# Mutational analysis of a minibinder against a MarR-type helix-turn-helix protein

The target was a bacterial protein containing a MarR-type helix-turn-helix domain, a fold known for binding DNA. Its site was a polar, arginine-rich surface formed by helices, neighbouring strands and loops.

Target sequence: METDRESSARKAPPPVRWADLADLILIIAREIQFRGYRDEKALSLSQSEGMVMRHLVAHASATPSQIAAAIGLQRTNVSTVLRDLEGKGLIERHVDPEDRRGVSVHRTRRGADNYALVRKEWGAAVSAAAGGDTSRLDDALALLRSIEAGLTATRPKGNDGPAPGSARQHHI

Starting sequence of the 66-residue binder: SEKIKKEEGESNEEFVERLGDTVDLDLFTLEEDDVYVELAKKVMNDEATDEEFDEMMELIDKIVSQ

Backbone model:
């Protein structure tokens, strides 16, 4: 009896264990976000700023609408985040001289360097909290990457992407 | 083409979100985007005057009519 229950639990984990994982993700993200940095040169990034910088490190350039779609923020909110990052010297907004409507966003060298410093600070905090134990790190990363991909792919209200804007270029 | 208008029962926040969803805001110049964002934030927070709301829509209408 007990063996059957234990075996069933392993094969079909109950929803409460997934809820526990979700709680931990939210708590850990908050703890990372509000820590101070040891390196005085590192400029802290809000959650939204971090997501933008991560995108721009991975992609040489992007339009504000592409960034909004990629990170799941409203287009107007992205404009606010981009202005704040530009004020910190971490990005630049460029206009194509031949197409005045071709605004593109690029991280600066300072922006790339700062994101590397911020990642180093985050990694050090997490490593210290884990006691430097790397024995399960690859498995944890694999699971978290799968969850990220699944959540991004199943964003609500998408017919072929974010519901806002994908078919909204009908004005002429 | 027909101008975009706020719908019956739509909140200011819902309307500004719909503008960002239906209008290619990347067509703003940098200066226009900076002005638009400040006006849109006031409208979303129910803090804009009627004149500020109209100014926001003038920016939208300009890029929609292009």
């Amino acid at each position: 009896m007990e063996t059957d229950r234990e075996s069933s639990a392993r094969k079909a984990p109950p929803p409460v264990r997934w809820a526990d994982l979700a709680d931990l993700i939210l708590i850990i993200a908050r703890e990372i976000q509000f820590r101070g940095y040891r390196d005085e040169k590192a400029l802290s990034l809000s959650q939204s700023e971090g997501m933008v910088m991560r995108h721009l490190v991975a992609h040489a350039s992007a339009t504000p609408s592409q960034i909004a779609a990629a990170i799941g923020l409203q287009r107007t909110n992205v404009s606010t985040v981009l202005r704040d990052l530009e004020g910190k010297g971490l990005i630049e907004r460029h206009v194509d001289p031949e197409d005045r409507r071709g605004v593109s966003v690029h991280r600066t060298r300072r922006g790339a360097d700062n994101y590397a410093l911020v990642r180093k600070e985050w990694g050090a905090a997490v490593s210290a909290a884990a006691g430097g134990d790397t024995s399960r790190l690859d498995d944890a990363l694999a699971l978290l990457r799968s969850i990220e991909a699944g959540l991004t792919a199943t964003r609500p209200k998408g017919n072929d992407g974010p519901a806002p804007g994908s078919a909204r270029q009908h004005h002429i | 083409s027909e101008k975009i208008k706020k719908e019956e029962g739509e909140s200011n926040e819902e309307f500004v979100e719909r503008l960002g969803d239906t209008v290619d805001l990347d067509l703003f110049t940098l200066e226009e985007d900076d002005v638009y964002v400040e006006l849109a934030k006031k409208v979303m927070n129910d803090e804009a005057t009627d004149e500020e709301f109209d100014e926001m829509m003038e920016l939208i209408d300009k890029i929609v009519s292009q």

The binder initially met the target mainly through its second helix and the preceding loop. Each mutant was made from the incumbent, the best design at that point, and its mutations were carried forward only where stated. All structures and binding effects came from computation rather than experiment.

## L30S and D33T

Binder Leu30 rested against target Arg93, Val95 and Val103, while binder Asp33 formed salt bridges with target Arg75 and Arg93 and a hydrogen bond with Ser79. With both replaced, computed binding went down sharply, and no reliable complex emerged. The loss of nonpolar bulk, negative charge or both could have been responsible.

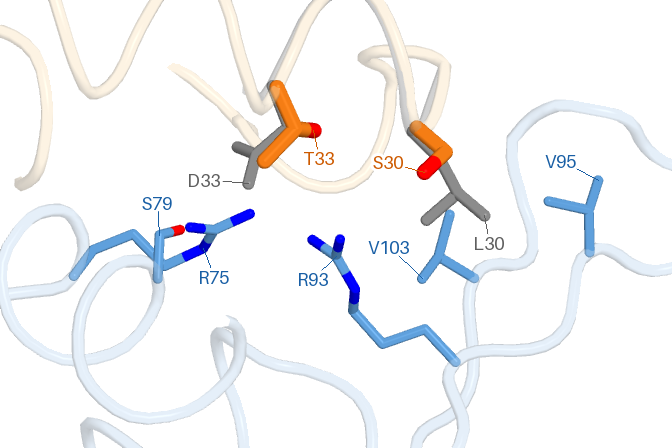
L30S and D33T on the incumbent's pose, with old side chains gray, new ones orange, and target Arg75, Ser79, Arg93, Val95 and Val103 blue. Each close-up shows one of several predicted models, with close polar atoms joined by dashes; a bond that most other predictions lack is treated as absent in the text.

## L25I and E38Q

In the binder's loop, Leu25 lay against target Arg75 and made a backbone hydrogen bond to it; on the second helix, Glu38 paired with target Arg83. Predicted binding was far weaker for the mutant, which could not be placed with confidence. Branching near the backbone may have distorted the loop, although the lost charge could also have contributed.

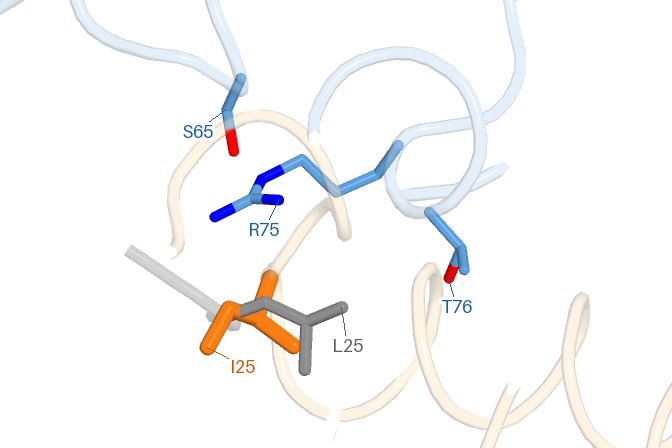
L25I on the incumbent's pose, with target Ser65, Arg75 and Thr76.

## E17W and L27K

Glu17, on the binder's first helix, contacted target Gln74, and loop residue Leu27 grazed target Arg101. The mutations left computed binding essentially unchanged. In a shifted pose, Trp17 met target Gln74 and Arg168, and Lys27 made a backbone hydrogen bond to Arg101, but these contacts brought no evident net benefit.

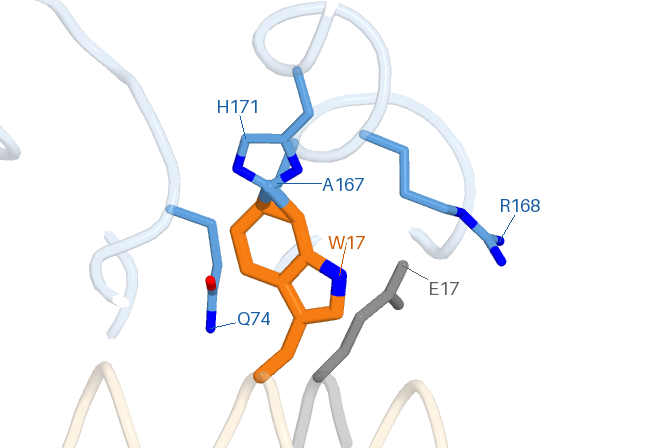
E17W with target Gln74, Ala167, Arg168 and His171.

## D24V and T29H

Both mutations lay in the binder's loop, where Asp24 only brushed target Ser65 and Thr29 had no consistent partner. Together they were predicted to impair binding severely, leaving no dependable pose. The original contacts did not explain this; altered loop shape or charge was a possibility.

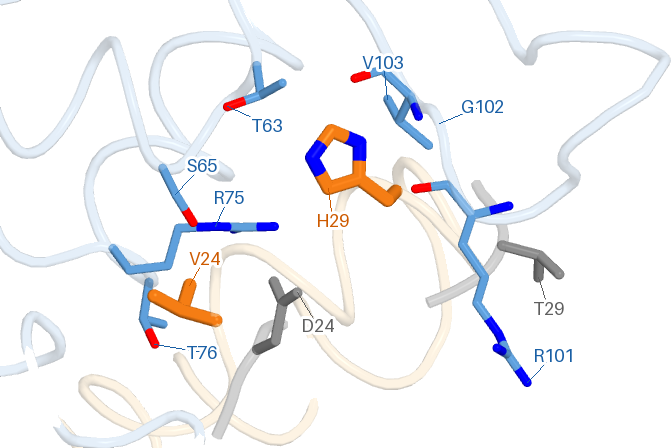
D24V and T29H on the incumbent's pose, with target residues including Ser65, Arg75 and Arg101.

## D26Q

Asp26 in the binder's loop hydrogen-bonded to target Thr63 and Ser65, including the Ser65 backbone, and formed a salt bridge with Arg75. Glutamine here made predicted binding much weaker, and the binder's position became uncertain. This single mutation suggested that a longer, neutral amide could not sustain the network around the carboxylate.

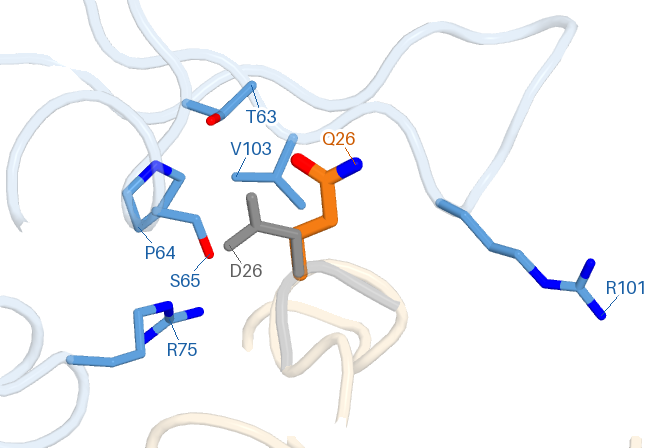
D26Q on the incumbent's pose, with target residues including Thr63, Ser65 and Arg75.

## D21E and D26R

Asp21 on the binder's first helix made marginal contact with target Gln74, while binder Asp26 linked target Thr63, Ser65 and Arg75. Computed binding went down steeply, with no credible bound arrangement. An arginine facing target Arg75 would probably be repelled, though the effect of D21E was not separated.

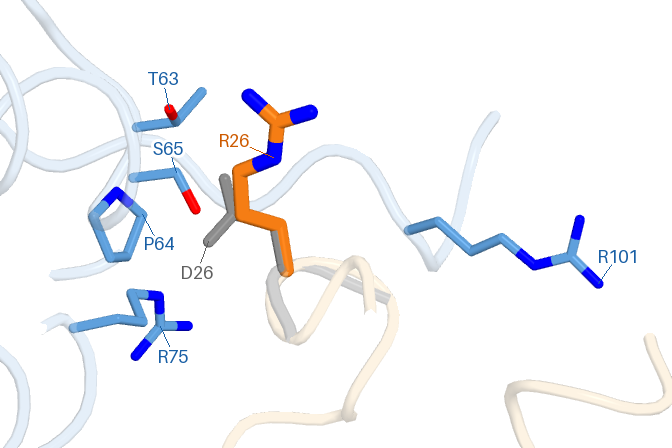
D26R on the incumbent's pose, with target residues including Thr63, Ser65 and Arg75.

## G20D

Gly20, on the binder's first helix, scarcely reached target Arg75. With aspartate there, predicted binding was stronger, and the mutant became the incumbent. Asp20 lay against Arg75 and hydrogen-bonded to the target backbone at Arg75 and Thr76, as well as to the Thr76 side chain. Backbone NH groups and a hydroxyl suit a carboxylate, which probably explained the gain. The pose also shifted, bringing binder Asp34 against target Arg83 and binder Lys41 into a hydrogen bond with target Thr80.

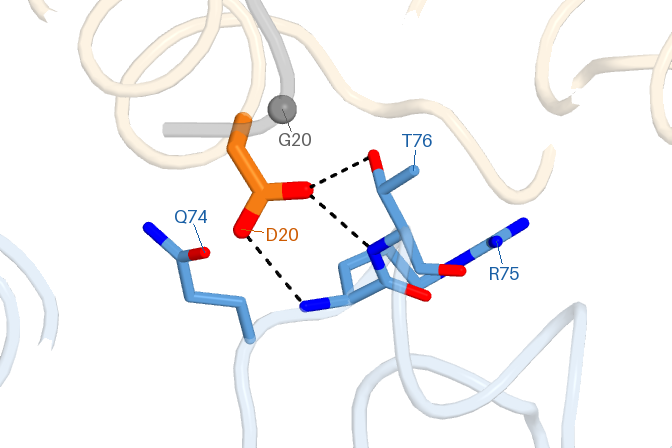
G20D with target Gln74, Arg75 and Thr76.

## E17I and L27R

Binder Glu17 touched target Gln74, and binder Leu27 now leaned on target Arg101. Computed binding went up, and both mutations were carried forward. Ile17 and Arg27 made only glancing contact with those same partners, so the contacts offered no clear reason for the improvement.

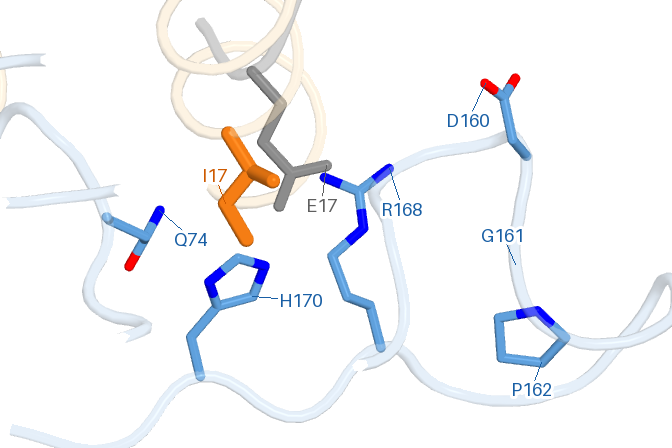
E17I with target residues including Gln74, Pro162 and Arg168.

## D20E and D26E

This mutant lengthened two binder aspartates: Asp20, which engaged target Gln74, Arg75 and Thr76, and Asp26, which held target Thr63, Ser65 and Arg75. Predicted binding was far weaker, and no pose could be trusted. Because charge was preserved, side-chain length appeared critical at one or both positions.

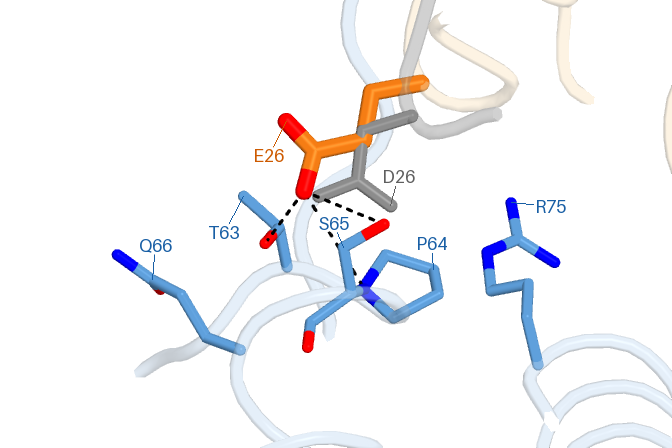
D26E with target Thr63, Pro64, Ser65, Gln66 and Arg75.

## D21G and D26K

Binder Asp21 now contacted target Gly158, and binder Asp26 retained its network with target Thr63, Ser65 and Arg75. The pair was predicted to impair binding greatly and gave no convincing complex. Charge reversal at position 26 was a likely cause, although glycine may also have loosened the first helix.

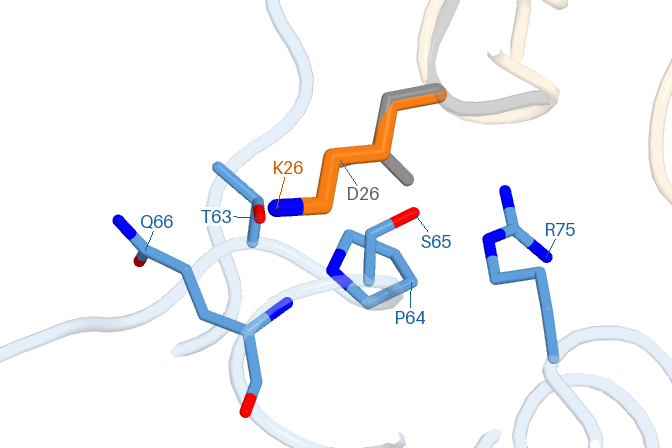
D26K on the incumbent's pose, with target residues including Thr63, Ser65 and Arg75.

## L30F

Leu30 on the binder's second helix covered target strand residues Arg93, Val95 and Val103. Computed binding held steady with phenylalanine, and leucine was kept. The ring preserved those contacts and added target His94. Binder Arg27 gained a salt bridge to target Asp99 and contact with Arg101, while binder Asp20 lost its bond to the target Thr76 backbone. The patch apparently accepted a larger hydrophobe, with gains and losses perhaps cancelling.

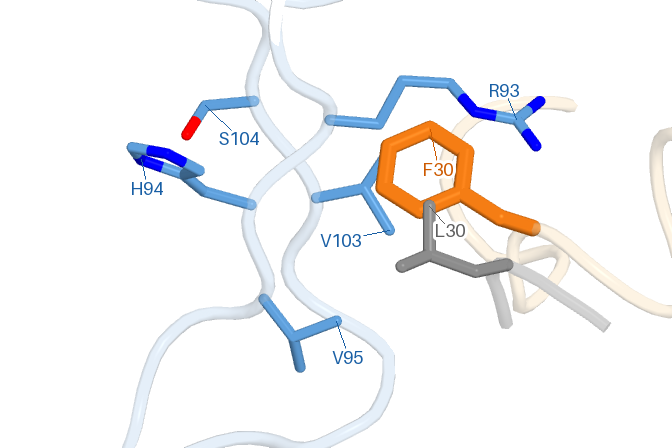
L30F with target Arg93, His94, Val95, Val103 and Ser104.

## R27E and D34K

Binder Arg27 lightly touched target Arg101, whereas binder Asp34 formed salt bridges with target Arg83 and Arg93. Reversing both charges made little difference to predicted binding. Glu27 made a backbone hydrogen bond to Arg101, and Lys34 still lay against Arg83. Binder Asp33 gained a salt bridge to Arg83 as binder Glu38 lost one, so neighbouring acids may have been able to cover for one another.

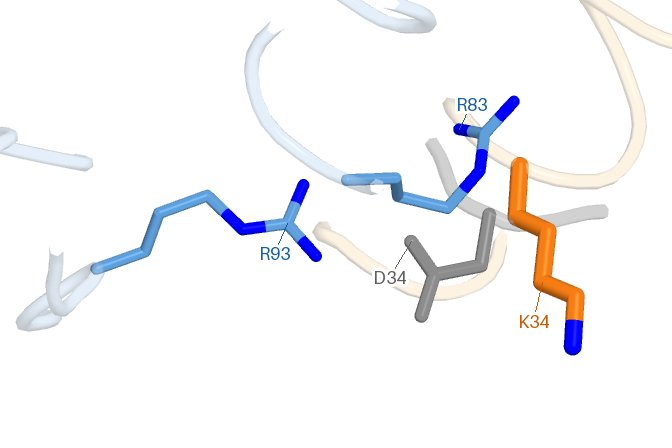
D34K with target Arg83 and Arg93.

## L25N and R27K

Binder Leu25 held target Arg75 through packing and a backbone hydrogen bond, and binder Arg27 skimmed target Arg101. Computed binding went down markedly, without a well-defined pose. Since lysine had been tolerated at position 27 in an earlier pair, L25N was the likelier cause, perhaps through lost nonpolar contact with the Arg75 side chain.

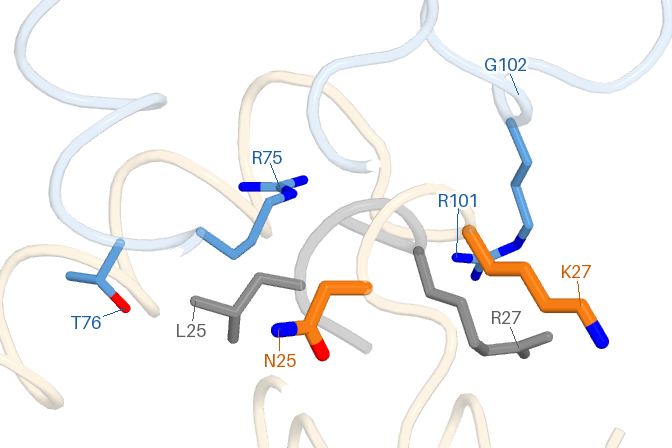
L25N and R27K with target Arg75, Thr76, Arg101 and Gly102.

## D33N and E38K

On the binder's second helix, Asp33 engaged target Arg75 and Ser79, and Glu38 paired with target Arg83. Predicted binding was much weaker after both were replaced. Asn33 kept only a hydrogen bond to Arg75, Lys38 had no stable partner, and binder Val37 lost contact with target Thr76. Removing two acids and adding a base probably suited this positive surface poorly.

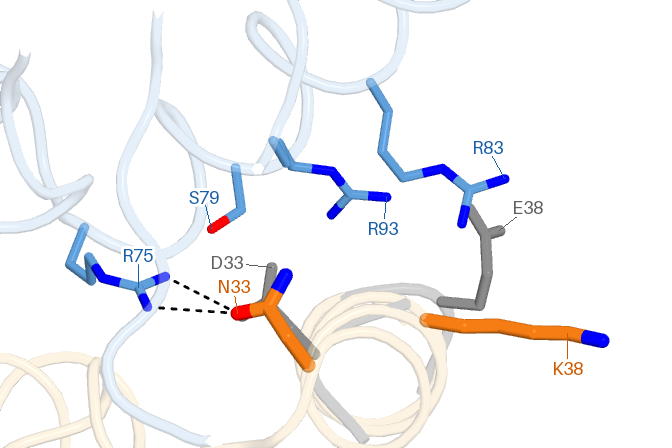
D33N and E38K with target Arg75, Ser79, Arg83 and Arg93.

## D20E and D33P

Binder Asp20 hydrogen-bonded to target Arg75 and Thr76, while binder Asp33 joined target Arg75 and Ser79. These mutations were predicted to impair binding heavily, and the complex was left poorly defined. Proline would remove a salt bridge and could disrupt the second helix, while glutamate may have overreached at position 20.

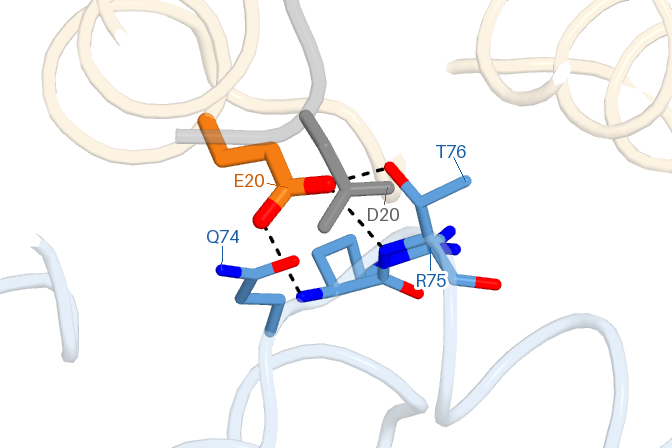
D20E with target Gln74, Arg75 and Thr76.

## V37E

Val37, on the binder's second helix, sat against target Thr76. Glutamate drove computed binding far down. Glu37 did form hydrogen bonds with target Thr80 and a salt bridge with Arg83, but binder Glu38 lost its own bridge to Arg83, and binder Asp20 lost its packing and backbone bond with target Arg75. The new interactions seemed to come at the expense of more valuable ones.

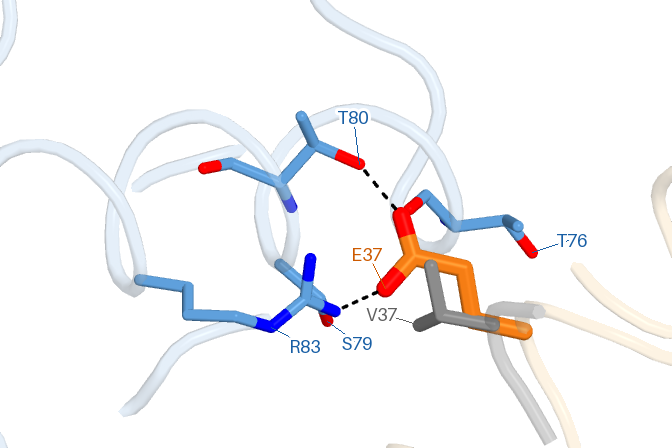
V37E with target Thr76, Ser79, Thr80 and Arg83.

## D34E and K41Y

Binder Asp34 bridged target Arg83 and Arg93. Further along the same helix, Lys41 touched target Thr80 and lay near the like charge of Arg83. The pair was predicted to improve binding and was carried forward. Glu34 retained only the Arg83 bridge, while Tyr41 contacted target Thr76, Thr80 and His170 and hydrogen-bonded to Asn77 and Thr80. The tyrosine's ring and hydroxyl, with relief of charge repulsion, plausibly helped, but neither mutation was tested alone.

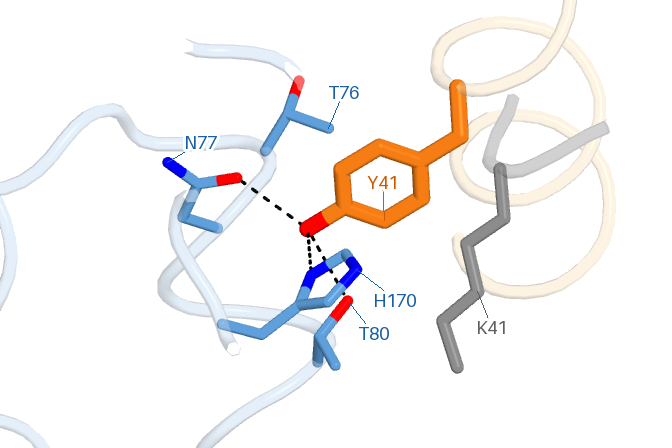
K41Y with target Thr76, Asn77, Thr80 and His170.

## E13L and D26H

Glu13 on the binder's first helix rested on target Pro162, and binder Asp26 still linked target Thr63, Ser65 and Arg75. Predicted binding became far weaker, with no reliable placement. Histidine probably could not stand in for the short carboxylate, in line with the other mutations at position 26, although E13L may have contributed.

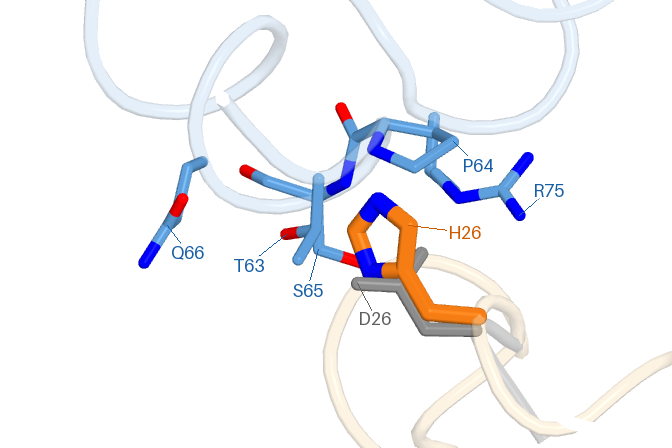
D26H on the incumbent's pose, with target residues including Thr63, Ser65 and Arg75.

## R27Q and Y36H

Binder Arg27 now made a backbone hydrogen bond to target Arg101, and Tyr36 on the binder's second helix hardly met target Thr76. Computed binding stayed about the same, and the incumbent was retained. Gln27 kept the bond and His36 remained peripheral, suggesting that the interface depended little on either side chain.

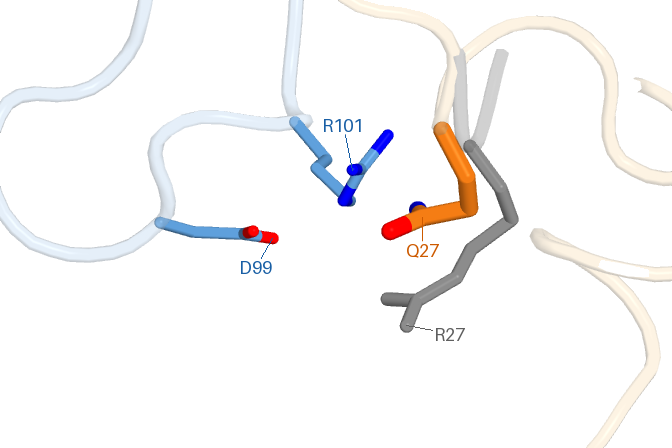
R27Q with target Asp99 and Arg101.

## The final design and the target's preferences

The best design carried E17I, G20D, L27R, D34E and K41Y, and its predicted binding was far stronger than that of the starting design, with a confidently modelled interface.

Final sequence: SEKIKKEEGESNEEFVIRLDDTVDLDRFTLEEDEVYVELAYKVMNDEATDEEFDEMMELIDKIVSQ

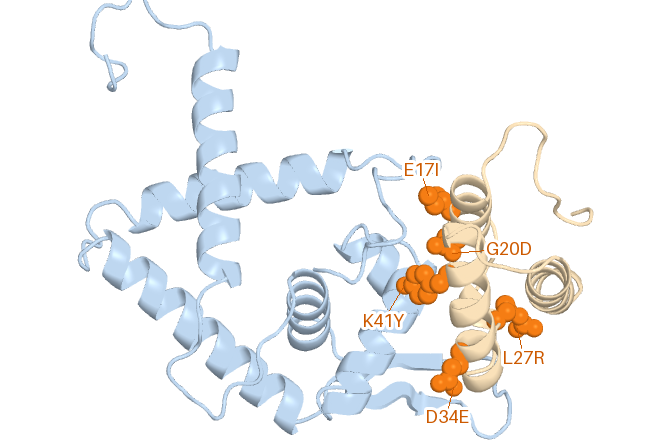
The final complex, with the target pale blue, the binder pale orange and side chains differing from the start as orange spheres.

The predictions favored short, precisely placed acids around target Arg75. Binder Asp26 tied it to target Thr63 and Ser65, and binder Asp20 engaged the target backbone at Arg75 and Thr76; single mutations supported both. Binder Asp33 and Leu25 also held Arg75, although the evidence for an acid and a leucine at those positions came only from paired mutations.

Around this core, the predictions favored leucine or phenylalanine at binder position 30 against the target's strands, and valine over glutamate at position 37 beside target Thr76. Tyrosine at binder position 41, facing target Asn77 and Thr80, was favored together with glutamate at position 34, facing target Arg83. Binder positions 17 and 27 accepted varied side chains.

The changes to avoid, by these predictions, were replacing binder Asp26, lengthening the aspartates at positions 20 and 26, removing the acids at positions 33 and 38 together, and disturbing the loop around Leu25. New contacts offered no predicted advantage when they displaced those made by binder Asp20.